# Nanobody mutations against a primate pyrin domain

A mostly helical surface where oily side chains sit beside charged ones poses a chemical problem: a binder has to cover the nonpolar parts without stranding charges away from water. Here that surface belonged to a pyrin domain-containing protein from Catarrhini, and the binder was a 119-residue nanobody. All structures and binding effects below were computed, not measured in a laboratory.

Target sequence: MTSPQLEWTLQTLLEQLNEDELKSFKSLLRALPLEDVLQQTRWSEVEEADGKKLAEILIHTSSENWIRSATVTVLEEMNLTELCKMAKAEMLVRPPP

Starting nanobody: QVQLVESGGGLVQAGGSLRLSCAASGIISSIIGMGWYRQAPGKERELVAGIVIRRGVTYYADSVKGRFTISRDNAKNTVYLQMNSLKPEDTAVYYCAALTLDPLKSIYWGQGTQVTVSS

Backbone model:
Amino acid sequence: MTSPQLEWTLQTLLEQLNEDELKSFKSLLRALPLEDVLQQTRWSEVEEADGKKLAEILIHTSSENWIRSATVTVLEEMNLTELCKMAKAEMLVRPPP
Amino acid sequence: QVQLVESGGGLVQAGGSLRLSCAASGIISSIIGMGWYRQAPGKERELVAGIVIRRGVTYYADSVKGRFTISRDNAKNTVYLQMNSLKPEDTAVYYCAALTLDPLKSIYWGQGTQVTVSS
Repeated sequence: MTSPQLEWTLQTLLEQLNEDELKSFKSLLRALPLEDVLQQTRWSEVEEADGKKLAEILIHTSSENWIRSATVTVLEEMNLTELCKMAKAEMLVRPPP
Repeated sequence: QVQLVESGGGLVQAGGSLRLSCAASGIISSIIGMGWYRQAPGKERELVAGIVIRRGVTYYADSVKGRFTISRDNAKNTVYLQMNSLKPEDTAVYYCAALTLDPLKSIYWGQGTQVTVSS
């Protein structure tokens, strides 16, 4: 719903990834059609980012709809079934009132 | 299934402090993050602070940075929100939330605890 909630959810998901998985996530993310500001971002910044920093970069460079779709797409491609199910549920579903 | 029980809310004067607690029980191994949300009358529920359970990495909303601290105990079943330098705009019902890898439900909520800050 809000950018703080999306950022924290994204950070929490990314922090579940080990080093190799985070590297794969970044590689697959780069292969997607990037929005303009993210496309202009120095990719070395992304490659050096941990989960918290990557979530911060994405929130500041990309629309929430793009982030939601991209995260689910990449997690599916990585066959990370549990994380993907959580991403679909939390990123596509609003919190209760 | 996860159950969350908050405590520690109450009435406090501006400039004061409160410490909220949230105890988790049930299938706690599925919890990957815990956080505090708040909802003031007439406003949407908003994230205040969050912590990644395994790594302890934290998140804070801009409105509370430097004043609020989220932490967890060594048993990792309870998280705390230390609220310092409280302001009347911090008045809200505070809800504990748990993000989970449970295939049936990705987020669990507590019942909420009222925090009221008088000027």

Numbering runs sequentially along each chain, not by an antibody scheme. Each design mutated the running best, initially the starting nanobody, and was compared with it.

## I32L and V57K

I32 in CDR1 rested on target T12 and Q16, and V57 in CDR2 on target E15 and K52. Mutating both was likely a large setback. No reliable pose emerged. Lysine might have been repelled by target K52, but neither mutation was tested alone.

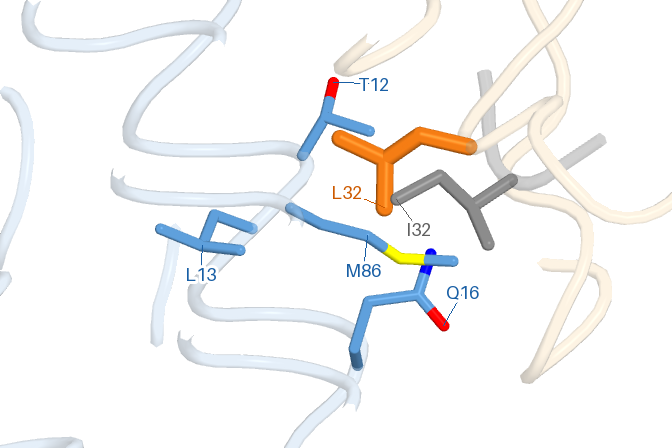
I32L near target T12, L13, Q16 and M86, with the old side chain gray, the new one orange and the target's residues blue. Here and below, any dashes link polar atoms that lie close in one sampled model; the text goes by what most predictions agree on, which may be fewer bonds.

## L99K

L99 in CDR3 touched target W8, T12, M86 and E90. With lysine there, predicted affinity fell sharply below the running best. The complex could not be modelled confidently. Burying a charge between tryptophan and methionine probably cost more than the nearby glutamate could repay.

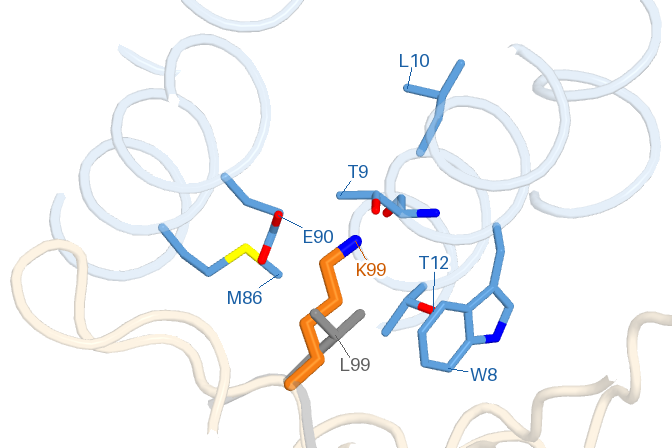
L99K, overlaid on the earlier pose, with target W8, T9, L10, T12, M86 and E90.

## Y59L

Y59 in CDR2 lay against target P4, E7 and W8. Leucine improved predicted binding, and this design became the running best. L59 kept the same partners while its loop's contacts shifted. Binder R54 took over from R55 in hydrogen bonding to the target E15 backbone, and R55 gained a salt bridge to target D50. The benefit may have come from that rearrangement.

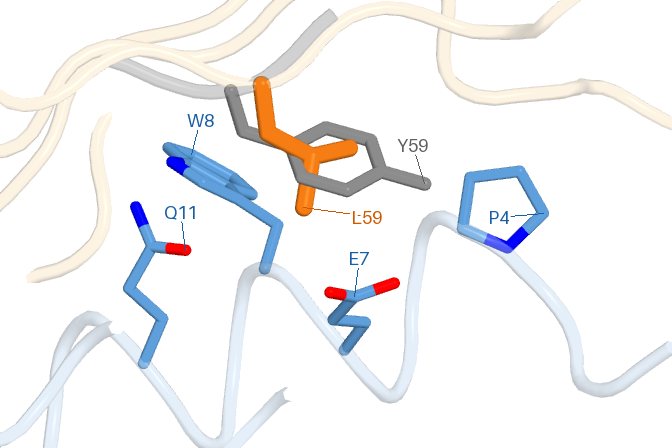
Y59L with target P4, E7, W8 and Q11.

## L99M

In the new running best, L99 contacted target W8, T12 and M86. L99M was likely a wash and was not kept. Methionine held those contacts and added target T9, while a few others were lost elsewhere. A flexible nonpolar chain apparently served about as well as leucine.

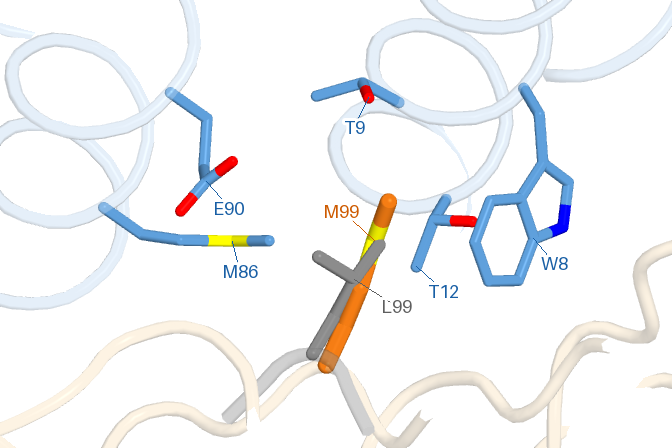
L99M with target W8, T9, T12, M86 and E90.

## L101R

L101 in CDR3 leaned on target E82 and L83. Computed affinity was greatly diminished with arginine, and no dependable pose was found. Although a salt bridge to E82 was conceivable, the position seemed to need nonpolar contact with L83 more.

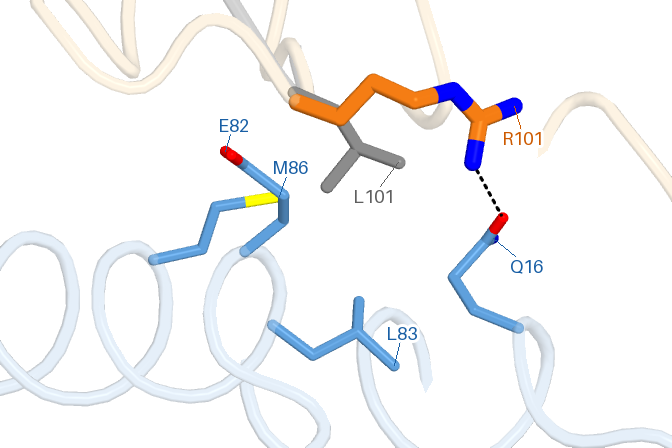
L101R with target Q16, E82, L83 and M86.

## R55N

R55 in CDR2 formed salt bridges with target E15 and D50. Asparagine did essentially nothing to predicted binding, so the running best stood. N55 hydrogen bonded to E15 instead. The salt bridges may have been worth little because water competes well for surface charges.

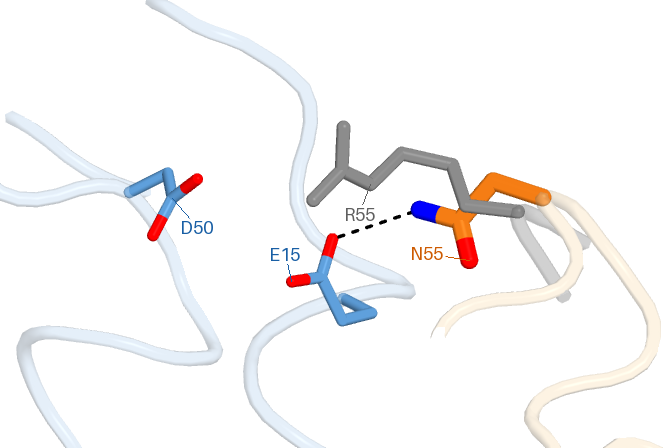
R55N with target E15 and D50.

## R55N and L99M

This design replaced both R55, paired with target E15 and D50, and L99, seated on target W8, T12 and M86. The combination was likely neutral and was set aside. N55 again bonded to E15 and M99 again reached target T9, with no evident cooperation between them.

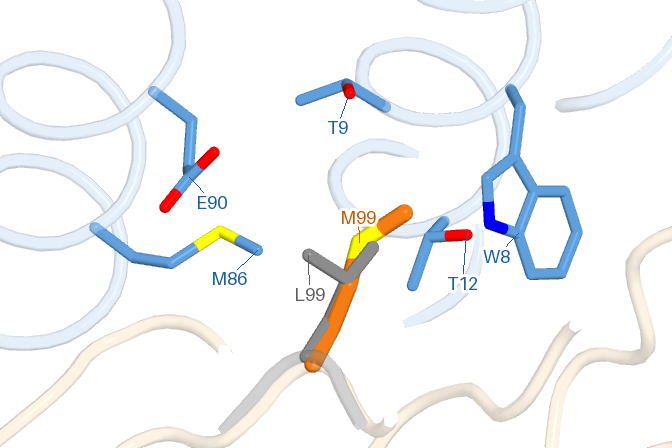
L99M in the double mutant, with target W8, T9, T12, M86 and E90.

## G33A and L99M

G33 in CDR1 only grazed target W8 and T12, which L99 also contacted. With both mutated, modelled affinity dropped far below the running best. A33 and M99 each pressed on W8 and T12, while binder R54 lost its hydrogen bond, R55 its bridge to target D50, and L101 its contact with target L83. Since L99M alone was tolerated, the added methyl may have crowded the shared space.

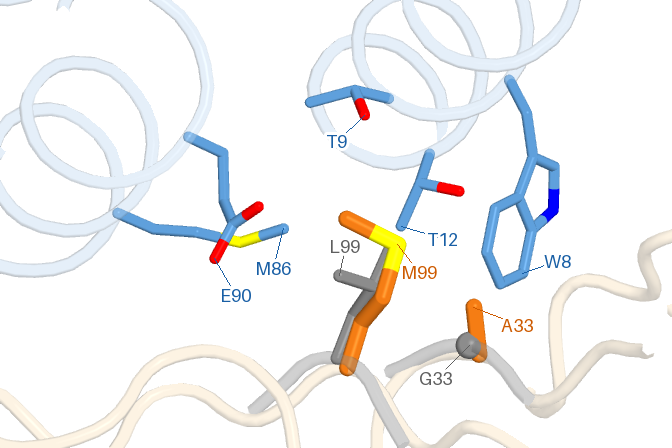
L99M and G33A with target W8, T9, T12, M86 and E90.

## L59E and P103F

L59 covered target P4, E7 and W8, and the backbone of P103 in CDR3 hydrogen bonded to target K85. The pair of mutations severely reduced predicted binding, leaving no trustworthy pose. Glutamate could have been repelled by E7, or losing proline could have reshaped CDR3; the two effects were not separated.

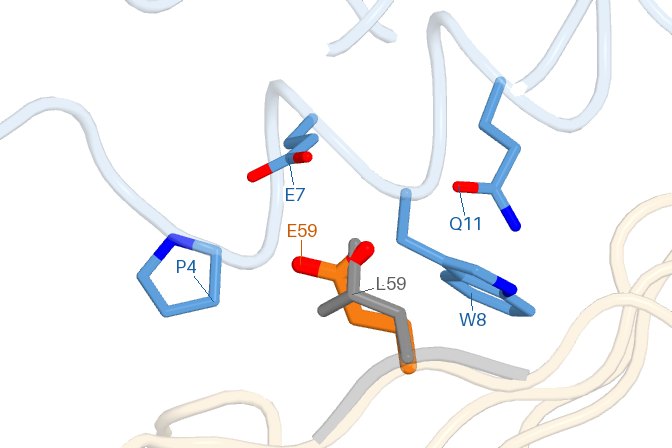
L59E, overlaid on the earlier pose, with target P4, E7, W8 and Q11.

## I107S

I107 in CDR3 sat against target E90. I107S was likely an improvement and became the running best, joining L59. Serine hydrogen bonded to E90, though binder L101 lost contact with target E82. A hydroxyl plausibly suited the carboxylate better than a hydrocarbon had.

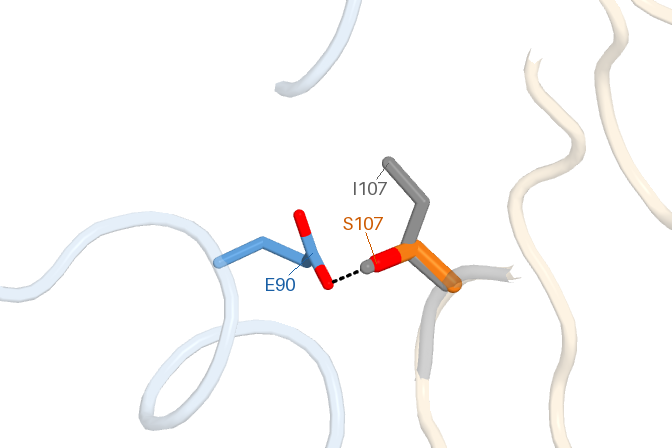
I107S with target E90.

## G50R and T100N

G50 in CDR2 just brushed target W8, as T100 in CDR3 did target M86. Predicted affinity for the double mutant was much lower, and its placement was uncertain. Arginine may not have fitted beside W8, but a contribution from T100N could not be excluded.

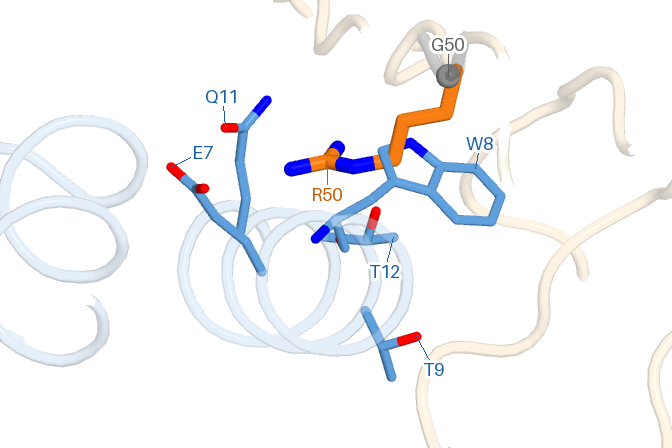
G50R, overlaid on the earlier pose, with target E7, W8, T9, Q11 and T12.

## R55N and L59Y

R55 still bridged to target E15 and D50, and L59 touched target E7 and W8. Introducing asparagine and restoring tyrosine improved computed binding, giving a new running best that retained S107. N55 bonded to E15, Y59 added target P4, and the backbone of binder T58 regained a hydrogen bond to target Q11. Neither mutation could take sole credit. R55N had been neutral and leucine preferred earlier, so their value apparently depended on the surrounding sequence.

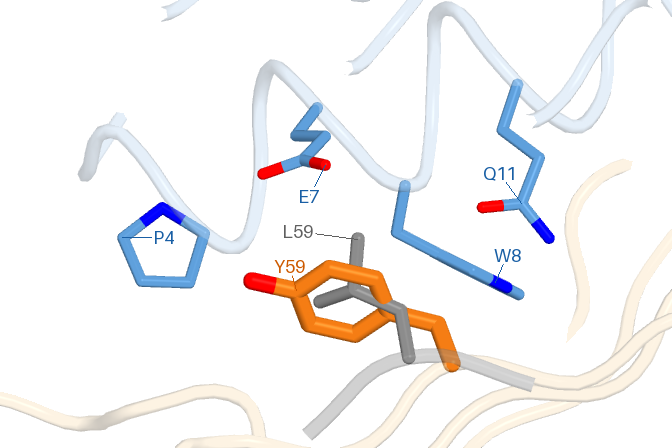
L59Y with target P4, E7, W8 and Q11.

## Y59L and L99Y

Y59 touched target P4, E7 and W8, while L99 touched target W8, T12, M86 and E90. Changing both was likely a wash, and neither was carried forward. L59 traded P4 for target Q11, and Y99 added a hydrogen bond to target T9. The ring evidently found room, although opposing effects could have cancelled.

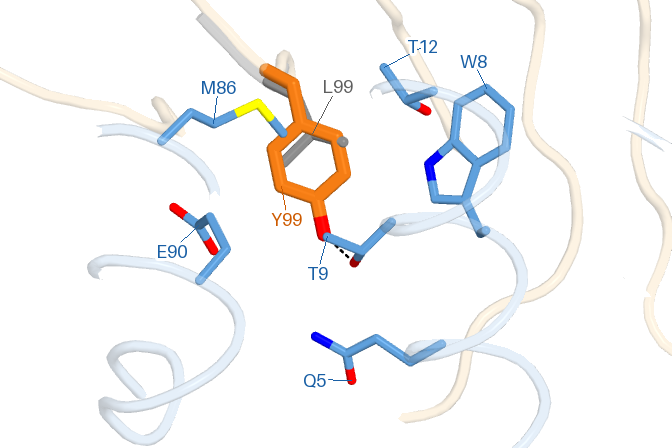
L99Y with target Q5, W8, T9, T12, M86 and E90.

## R54T

R54 in CDR2 hydrogen bonded to the backbone of target E15. Threonine retained the predicted affinity without displacing the running best. T54 bonded to target Q16 instead, suggesting that one polar contact could stand in for another.

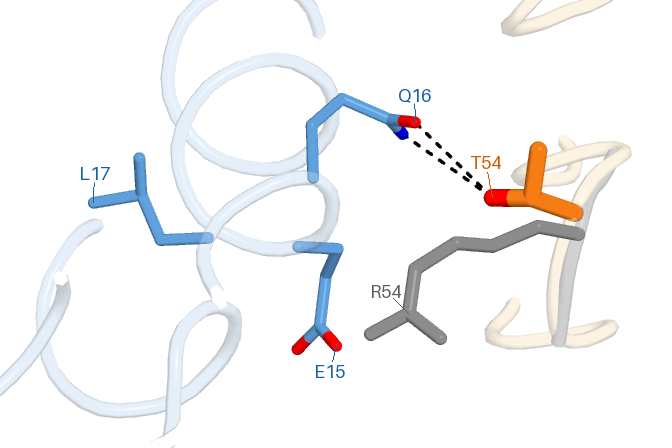
R54T with target E15, Q16 and L17.

## L101D

L101 now lay across target E82, L83 and M86. Aspartate cut predicted binding drastically, and no credible pose remained. It probably lost the nonpolar contact and faced repulsion from E82. Charges of both signs had now fared badly here.

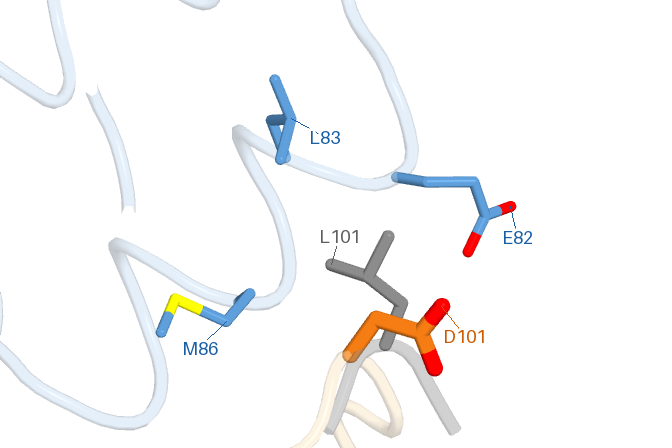
L101D with target E82, L83 and M86.

## G33A

G33 made only glancing contact with target W8 and T12. G33A alone likely made little difference and was not adopted. Alanine settled against both, but binder L99 lost its contact with W8. That fitted the idea of competition for space, and suggested the earlier loss depended on M99 or on other differences in that design.

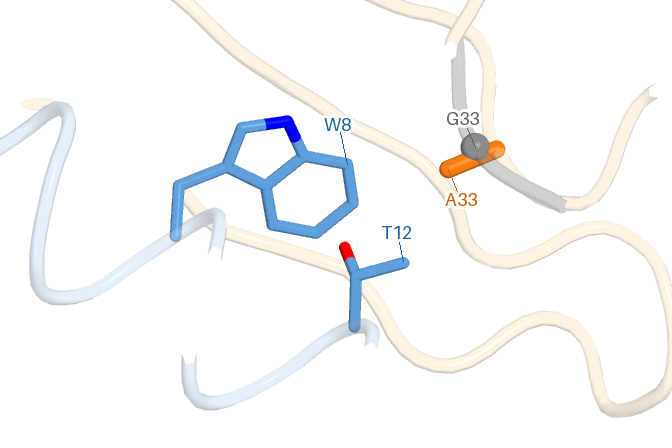
G33A with target W8 and T12.

## V52Y

Binder V52 in CDR2 nestled against target T12 and E15. Expected affinity was far lower with tyrosine, and the model gave no convincing pose. The ring was probably too large for a spot so close to the target helix.

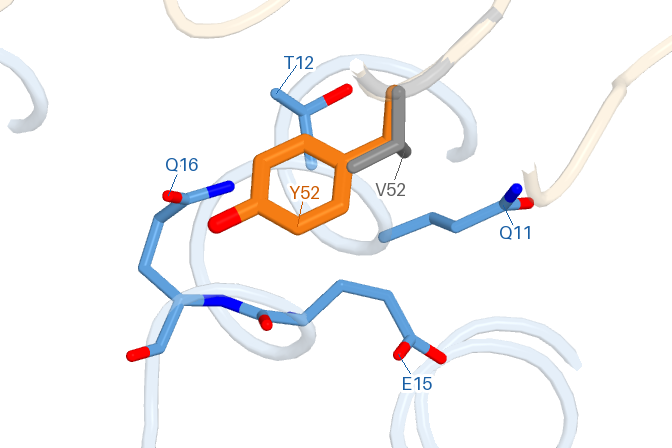
V52Y, overlaid on the earlier pose, with target Q11, T12, E15 and Q16.

## S107G

S107 hydrogen bonded to target E90. Glycine reduced predicted binding and was not kept. G107 still bonded to E90, but through its backbone. Losing the hydroxyl, or loosening the loop, could explain the decline.

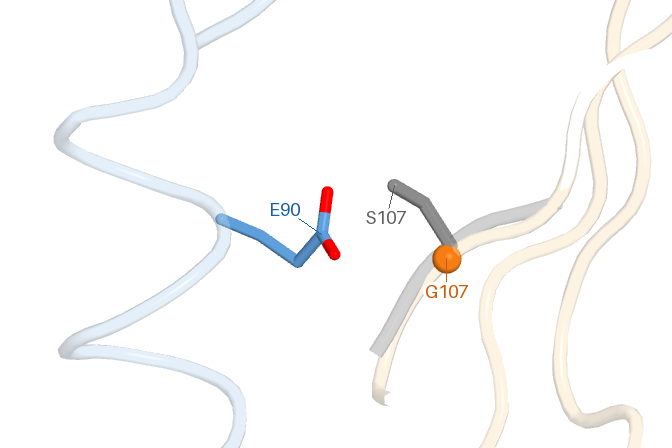
S107G with target E90.

## The overall best and what the target wants

The best design differed from the start by R55N and I107S, with tyrosine back at 59. It had a confidently modelled interface and was predicted to bind far better than the starting nanobody.

Final nanobody: QVQLVESGGGLVQAGGSLRLSCAASGIISSIIGMGWYRQAPGKERELVAGIVIRNGVTYYADSVKGRFTISRDNAKNTVYLQMNSLKPEDTAVYYCAALTLDPLKSSYWGQGTQVTVSS

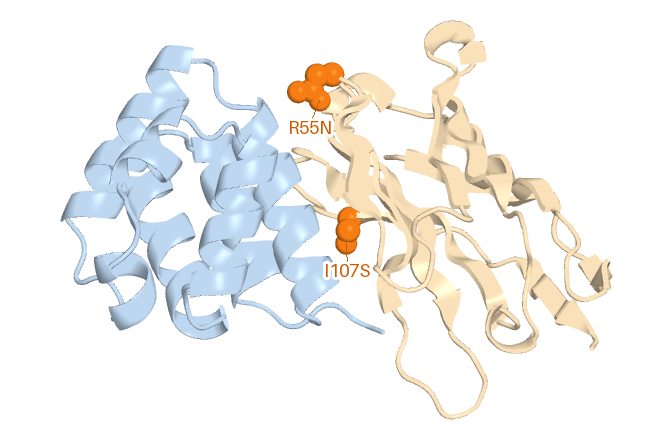
The final complex, with the target pale blue, the binder pale orange and side chains that differ from the start as orange spheres.

The predictions favored uncharged, largely nonpolar side chains over target W8, T12, L83 and M86. Binder position 99 accepted leucine or methionine, and tyrosine alongside Y59L, while 101 did best as leucine. Position 59 covered target W8 with tyrosine or leucine, depending on context. Binder I32, L47 and V57 added packing, and the backbones of T58 and P103 supplied hydrogen bonds.

At the target's glutamates, the predictions favored small neutral hydrogen bonders: serine at binder 107 for E90 and, in the final combination, asparagine at 55 for E15. Arginine was dispensable at both 54 and 55. They argued against charge at 99 or 101, a large ring at binder 52, glycine at 107, and combining alanine at 33 with methionine at 99.